# Reading a Minibinder Interface on Ribosomal Protein uS15

The surface this binder covers on bacterial small ribosomal subunit protein uS15 is mostly helical, with leucine, isoleucine and valine side chains set among histidines, lysines and arginines. The binder is a helical protein of 72 residues.

Target sequence: MLDPKKKQKVIEKYRTHESDTGSPQVQIALLSVEIADLTEHLKQHKKDFSSRRGLIKKVHERHRLMKYLEREDEKAAKKLREDLGL

Starting binder: SGEEETEEALLRDLMAVAELFLDGEDPEADEAVIREFVEKTRRILPPDQADRVISRFEAFAERLLAARRAAQ

In silico complex, binder last:
């Protein structure tokens, strides 16, 4: 589970306007933090198969959102990929 | 193109997760991990893209497992 303060910092950094809580940019950034956190968790809890399924799901979900963003706004997608190291 | 870069990024993600879970000491568990990744990829990606990603992922998984078994 993401620390609420960390989640809010990600939303503020990647939001496209002040009330944005659901744009592709915000969703992709949140997924990237969640993927990193789940990966670290699973290094020490490799038999947590529920979390493994969640990690795999989030990796594919991020891929789908990134493809969507590339179709809608190629410049924004390129910048986000660079910012997140994708 | 951006779509090609995104497909490469997905494959890199899958390979990183495989490195976390494929240990080479339990073949049945290793196969279950590979099957889970393949099944999820087929459900989410268009068939042509899924075939490309799965083929490359499975080749990577085989090389990784061979290397880890040799190191044991």
């Amino acid at each position: 589970m993401l620390d609420p303060k960390k989640k809010q910092k990600v939303i503020e950094k990647y939001r496209t306007h002040e009330s944005d809580t659901g744009s592709p940019q915000v969703q992709i950034a949140l997924l990237s933090v969640e993927i990193a956190d789940l990966t670290e968790h699973l290094k020490q809890h490799k038999k947590d198969f529920s979390s493994r399924r969640g990690l795999i799901k989030k990796v594919h979900e991020r891929h789908r959102l990134m493809k969507y963003l590339e179709r809608e706004d190629e410049k924004a997608a390129k910048k986000l990929r660079e910012d997140l190291g994708l | 193109s951006g779509e090609e870069e995104t497909e490469e990024a997905l494959l890199r993600d899958l390979m990183a997760v495989a490195e976390l879970f494929l240990d080479g000491e339990d073949p049945e568990a290793d196969e279950a991990v590979i099957r889970e990744f393949v099944e999820k990829t087929r459900r989410i990606l268009p068939p042509d893209q899924a075939d490309r990603v799965i083929s490359r992922f499975e080749a990577f998984a085989e090389r990784l497992l061979a290397a880890r078994r040799a190191a044991q």

Every structure and binding outcome here is a prediction, with no laboratory measurement behind it. Each candidate makes one edit to the template, meaning the best binder so far, and is compared with it.

## Glu3 to Gln

Problem: What happens when Glu3, at the start of helix 1, becomes Gln?

Solution: Predicted binding is essentially unchanged. Glu3 only grazes target Glu70, whereas Gln3 makes a backbone hydrogen bond with it, apparently of little value. The template stays.

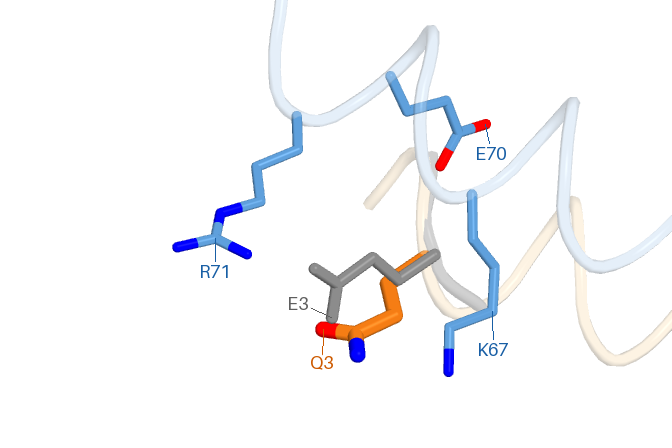
Glu3 to Gln, with the old side chain gray, the new one orange, and target Lys67, Glu70 and Arg71 blue. Only one of the repeated predictions is pictured each time, with dashes for its possible hydrogen bonds; the discussion ignores those that don't recur across predictions.

## Leu10 to Glu

Problem: Can Glu replace Leu10 in helix 1?

Solution: Predicted binding is reduced, so Leu stays. Leu10 rests against target His60 and His63, while the Glu candidate cannot be placed reliably. Burying a charge there is probably costly.

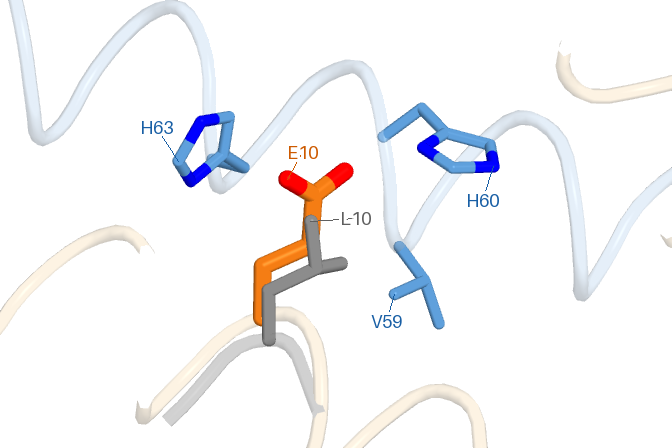
Leu10 to Glu, with target Val59, His60 and His63.

## Thr41 to Leu

Problem: What follows from changing Thr41 to Leu in helix 2?

Solution: The candidate is predicted to bind far more weakly and is dropped. Thr41 hydrogen-bonds to target His60; with Leu, no dependable complex emerges. The missing hydroxyl, the extra bulk or both may be responsible.

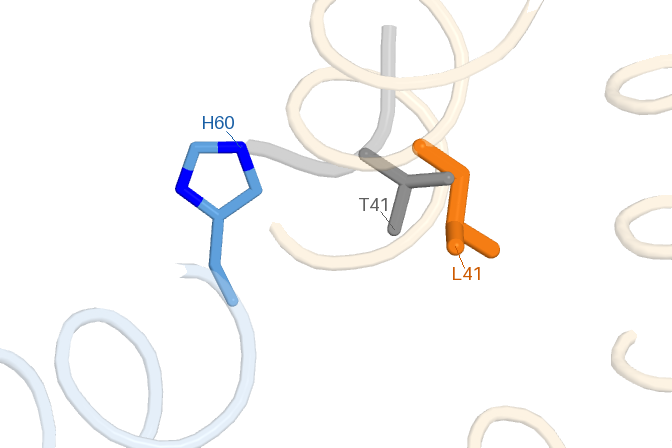
Thr41 to Leu, beside target His60.

## Phe21 to Gln

Problem: How does polar Gln compare with Phe21 in helix 1?

Solution: Predicted binding is about the same, and the template stands. Phe21 lies against target Leu42, Lys46 and Arg52. Gln keeps the Arg52 contact and hydrogen-bonds to that residue and the Lys46 backbone, while binder Leu20 reaches target Thr39. These gains may offset the lost ring.

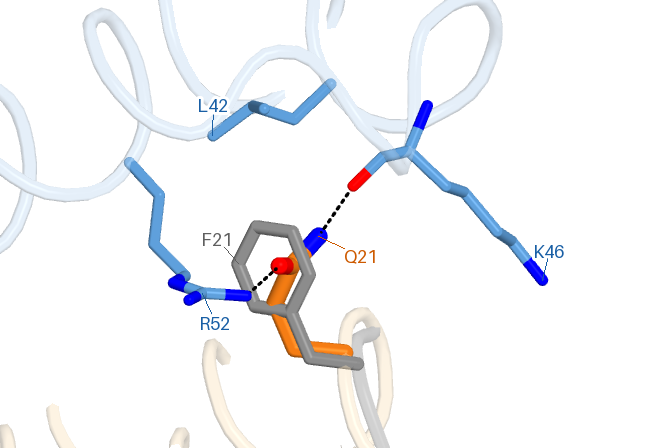
Phe21 to Gln, with target Leu42, Lys46 and Arg52.

## Leu20 to Tyr

Problem: What does Leu20 to Tyr do in helix 1?

Solution: It reduces predicted binding and is set aside. Leu20 touches target Leu42 and Lys43; Tyr keeps Lys43 but trades Leu42 for Thr39. The larger, flat ring may fit this patch less well.

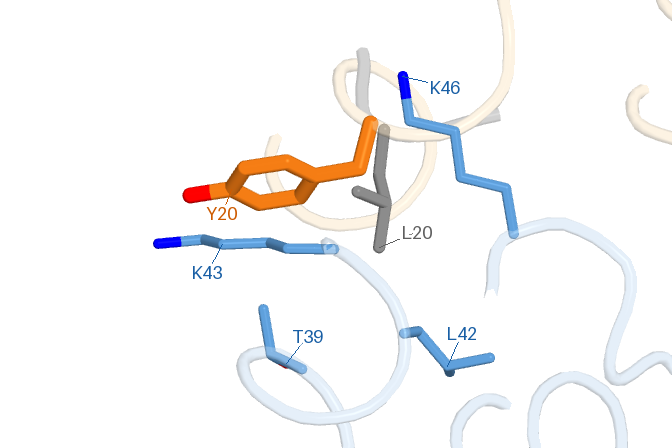
Leu20 to Tyr, with target Thr39, Leu42, Lys43 and Lys46.

## Gly2 to Glu

Problem: Does Gly2 to Glu matter at the tip of helix 1?

Solution: Predicted binding holds level, and Gly stays. Gly2 hardly reaches target Glu70 and Arg81. Glu contacts target Glu74 but brings its charge near both Glu70 and Glu74, so packing and repulsion may cancel.

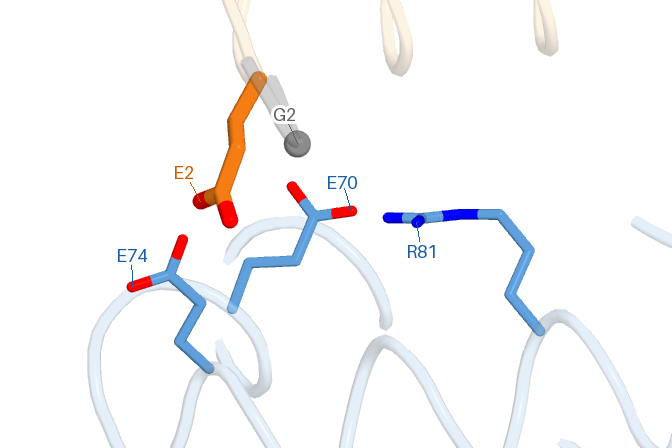
Gly2 to Glu, near target Glu70, Glu74 and Arg81.

## Glu36 to Met

Problem: Can Met stand in for Glu36 in helix 2?

Solution: Weaker binding is predicted, so Glu remains. Both side chains touch target Ile56, but only Glu forms a salt bridge with target Arg52. Losing that charge pair is the likely cost.

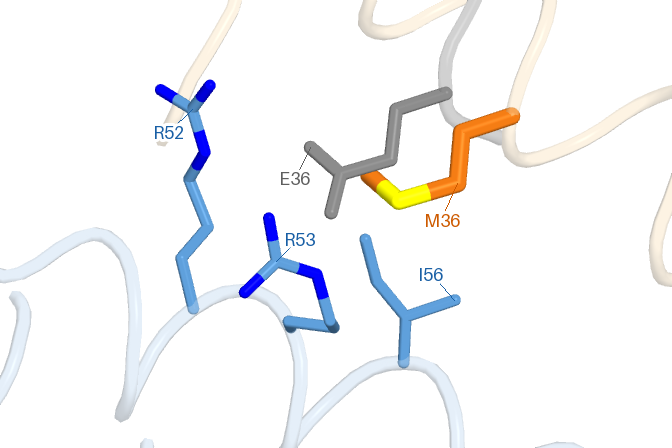
Glu36 to Met, with target Arg52, Arg53 and Ile56.

## Asp13 to Gln

Problem: What if Asp13, in helix 1, becomes Gln?

Solution: Predicted binding scarcely moves, and the template is retained. Gln keeps the contact with target Val59 but loses the salt bridge to Arg62. Compensation may come from elsewhere: binder Glu5 and Thr6 gain contacts with target Arg81, and binder Ala9 with target Leu86.

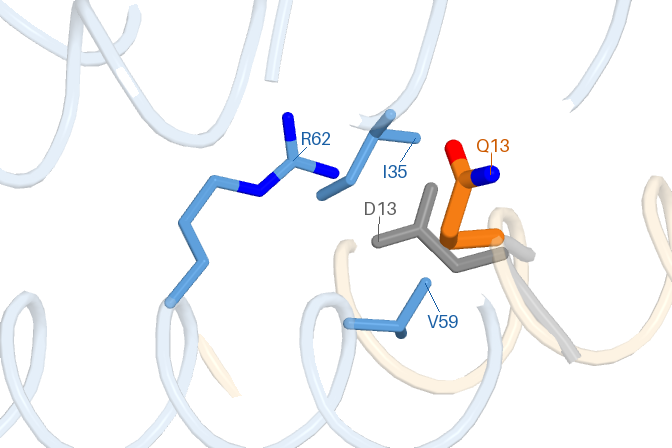
Asp13 to Gln, with target Ile35, Val59 and Arg62.

## Leu20 to Phe

Problem: How does Phe, a ring without a hydroxyl, fare in place of Leu20?

Solution: This candidate is predicted to bind more weakly, so Leu stays. Phe preserves the contacts with target Leu42 and Lys43, but binder Asp13 loses target Val59 as binder Leu14 gains target His60. Together with Tyr, this suggests that aromatic bulk is the difficulty.

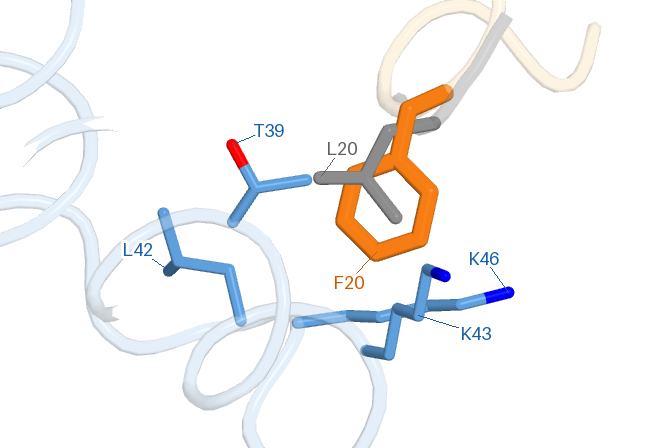
Leu20 to Phe, with target Thr39, Leu42, Lys43 and Lys46.

## Phe21 to Leu

Problem: What comes of exchanging Phe21 for the smaller Leu?

Solution: Predicted binding is improved, and this becomes the template. Leu gives up target Leu42 and Lys46, keeps Arg52 and adds Ile56, plausibly a snugger nonpolar fit. Binder Leu20, Phe37 and Ile44 also gain contacts with target Thr39, His60 and His63, respectively.

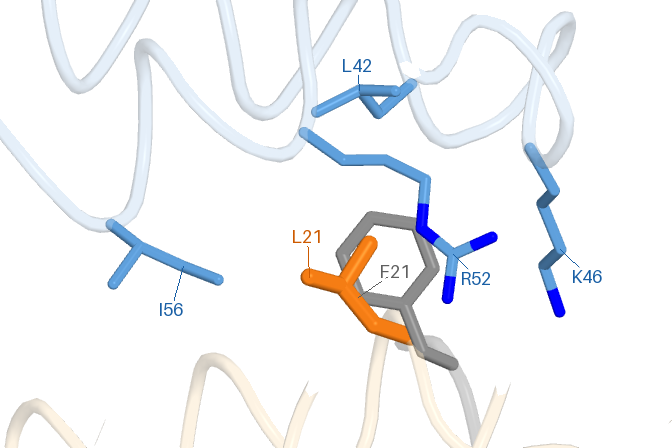
Phe21 to Leu, with target Leu42, Lys46, Arg52 and Ile56.

## Leu21 to Glu

Problem: What if the new Leu21 becomes Glu?

Solution: Predicted binding is greatly reduced, and Leu is kept. Leu21 sits against target Arg52 and Ile56, while Glu yields no trustworthy arrangement. Since neutral Gln is tolerated here, the charge is the probable culprit, despite the nearby arginine.

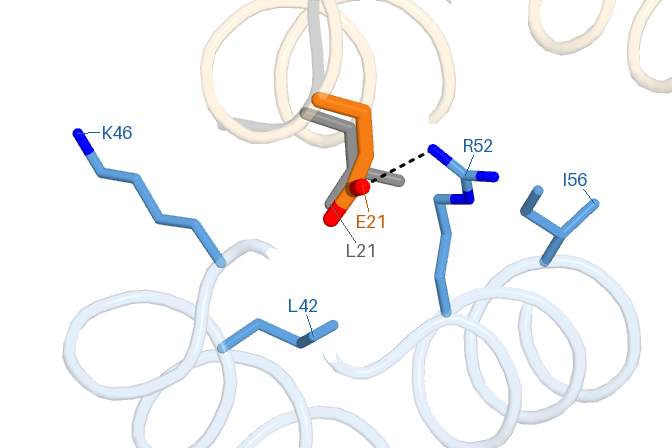
Leu21 to Glu, with target Leu42, Lys46, Arg52 and Ile56.

## Lys40 to Gly

Problem: What is the effect of Lys40 to Gly in helix 2?

Solution: The candidate is predicted to bind more tightly and takes over as template. Lys40 lies along target Ile56, Lys57 and His60, whereas Gly merely brushes His60. Binder Phe37 swaps packing against that histidine for a backbone hydrogen bond, and binder Thr6 and Glu36 reach target Lys67 and Arg53, respectively. Removing a long, positive side chain may let the helix settle against this basic surface.

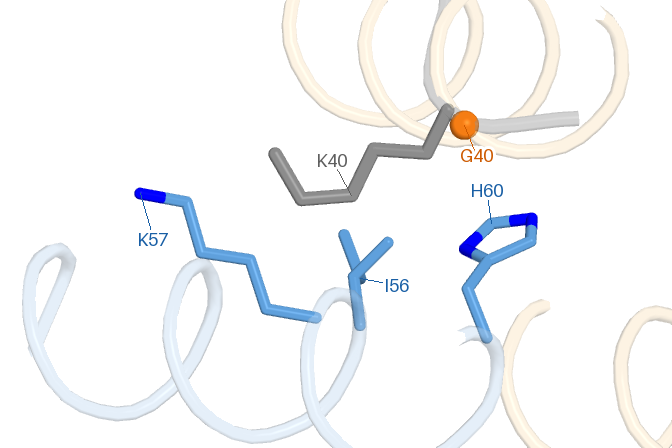
Lys40 to Gly, with target Ile56, Lys57 and His60.

## Thr6 to Val

Problem: Does Thr6 to Val, in helix 1, make a difference?

Solution: Predicted binding is effectively unchanged, so Thr stays. These similarly shaped residues both touch target His63 and Lys67, suggesting that the hydroxyl contributes little.

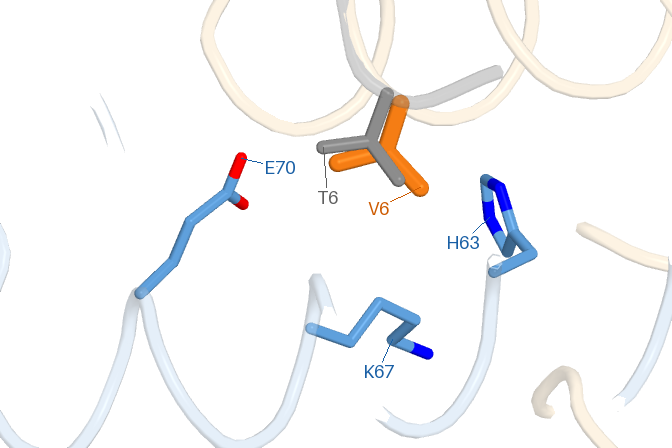
Thr6 to Val, with target His63, Lys67 and Glu70.

## Leu10 to Lys

Problem: Can positively charged Lys replace Leu10?

Solution: Much weaker binding is predicted, and the edit is discarded. Leu10 contacts target His63 in this template; with Lys, the binder's placement is uncertain. Both charges fare poorly, pointing to a need for a nonpolar side chain.

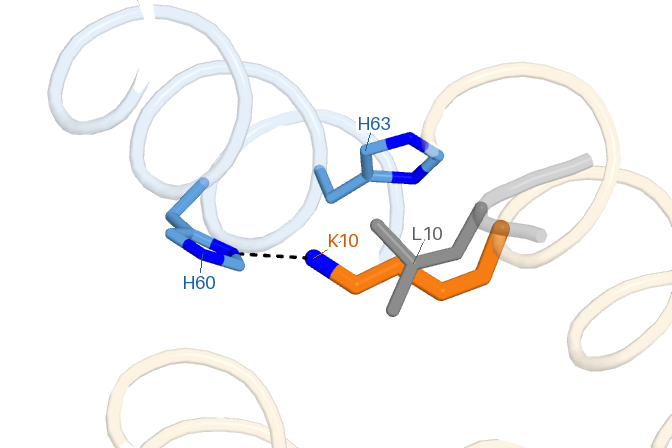
Leu10 to Lys, beside target His60 and His63.

## Val33 to Leu

Problem: What does lengthening Val33 to Leu do in helix 2?

Solution: It leaves predicted binding similar, and Val remains. Val33 only skims target Arg52 and Ile56. Leu engages Ile56, but binder Leu21 loses that same contact and binder Leu20 loses target Leu42, seemingly an even trade.

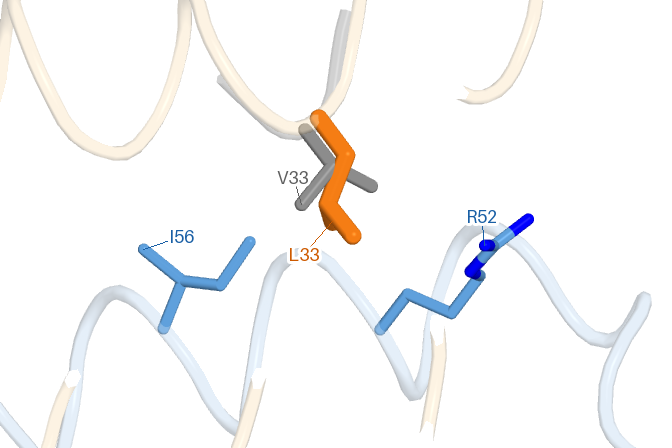
Val33 to Leu, with target Arg52 and Ile56.

## Thr6 to Lys

Problem: How does the binder respond when Thr6 becomes Lys?

Solution: No clear change in binding is predicted, so the template holds. Contacts with target His63 and Lys67 give way to packing and a salt bridge with target Glu70, apparently of similar worth.

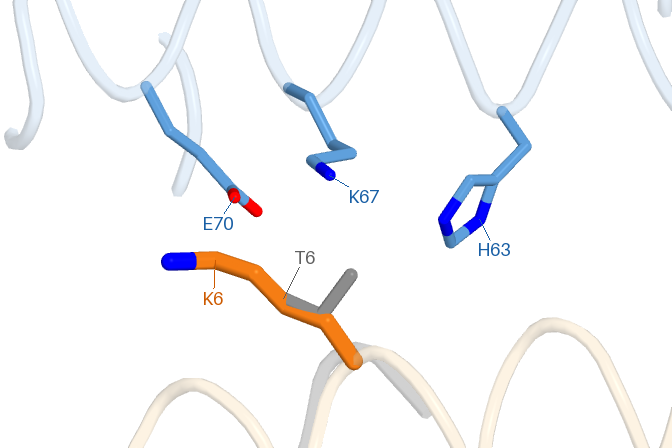
Thr6 to Lys, with target His63, Lys67 and Glu70.

## Phe37 to Ile

Problem: What happens when Ile replaces Phe37 in helix 2?

Solution: Predicted binding is improved, and the edit is kept. Both residues touch target Ile56 and make a backbone hydrogen bond to His60, while binder Glu36 and Leu45 lose packing against target Arg53 and Lys67, respectively. The contacts do not explain the gain.

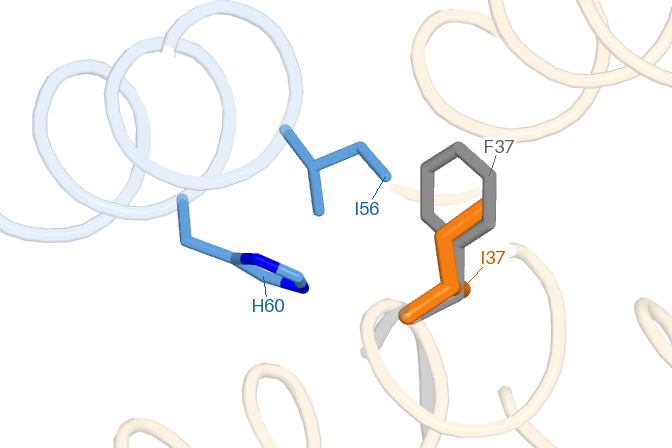
Phe37 to Ile, with target Ile56 and His60.

## What uS15 wants from a binder

The best design combines Phe21 to Leu, Lys40 to Gly and Phe37 to Ile, and is predicted to bind far more tightly than the starting binder.

Final sequence: SGEEETEEALLRDLMAVAELLLDGEDPEADEAVIREIVEGTRRILPPDQADRVISRFEAFAERLLAARRAAQ

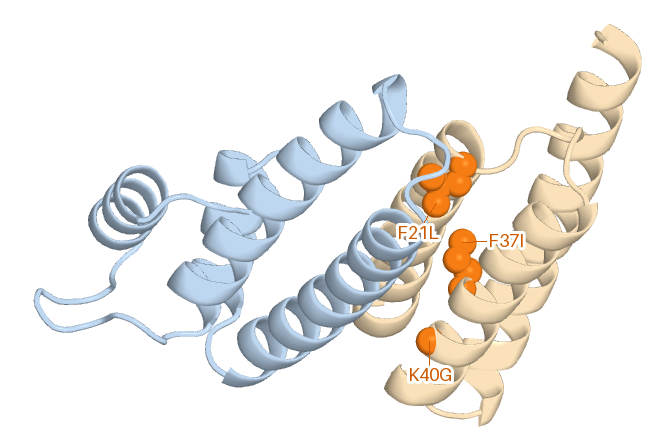
The whole final complex, with the target pale blue, the binder pale orange and the side chains that differ from the start as orange spheres.

On binder helix 1, the predictions favor a stripe of aliphatic side chains: Leu10 against target His63, Leu20 against target Thr39, Leu42 and Lys43, and Leu21 against target Arg52 and Ile56. Binder Val17, never varied, covers target Leu55. Binder Asp13 pairs with target Arg62, though Gln serves about as well.

On helix 2, they favor acidic Glu36, which ends up paired with target Arg53, along with Ile37 against target Ile56 and a minimal Gly40. Binder Thr41 supplies hydrogen bonding to target His60, and the untested Ile44 covers target His60 and His63.

Binder positions 2, 3, 6 and 33 tolerate the edits tried. The predictions argue against charge at position 10, Glu at 21, aromatic rings at 20, and replacing the acid at 36 or the hydroxyl at 41 with a nonpolar side chain.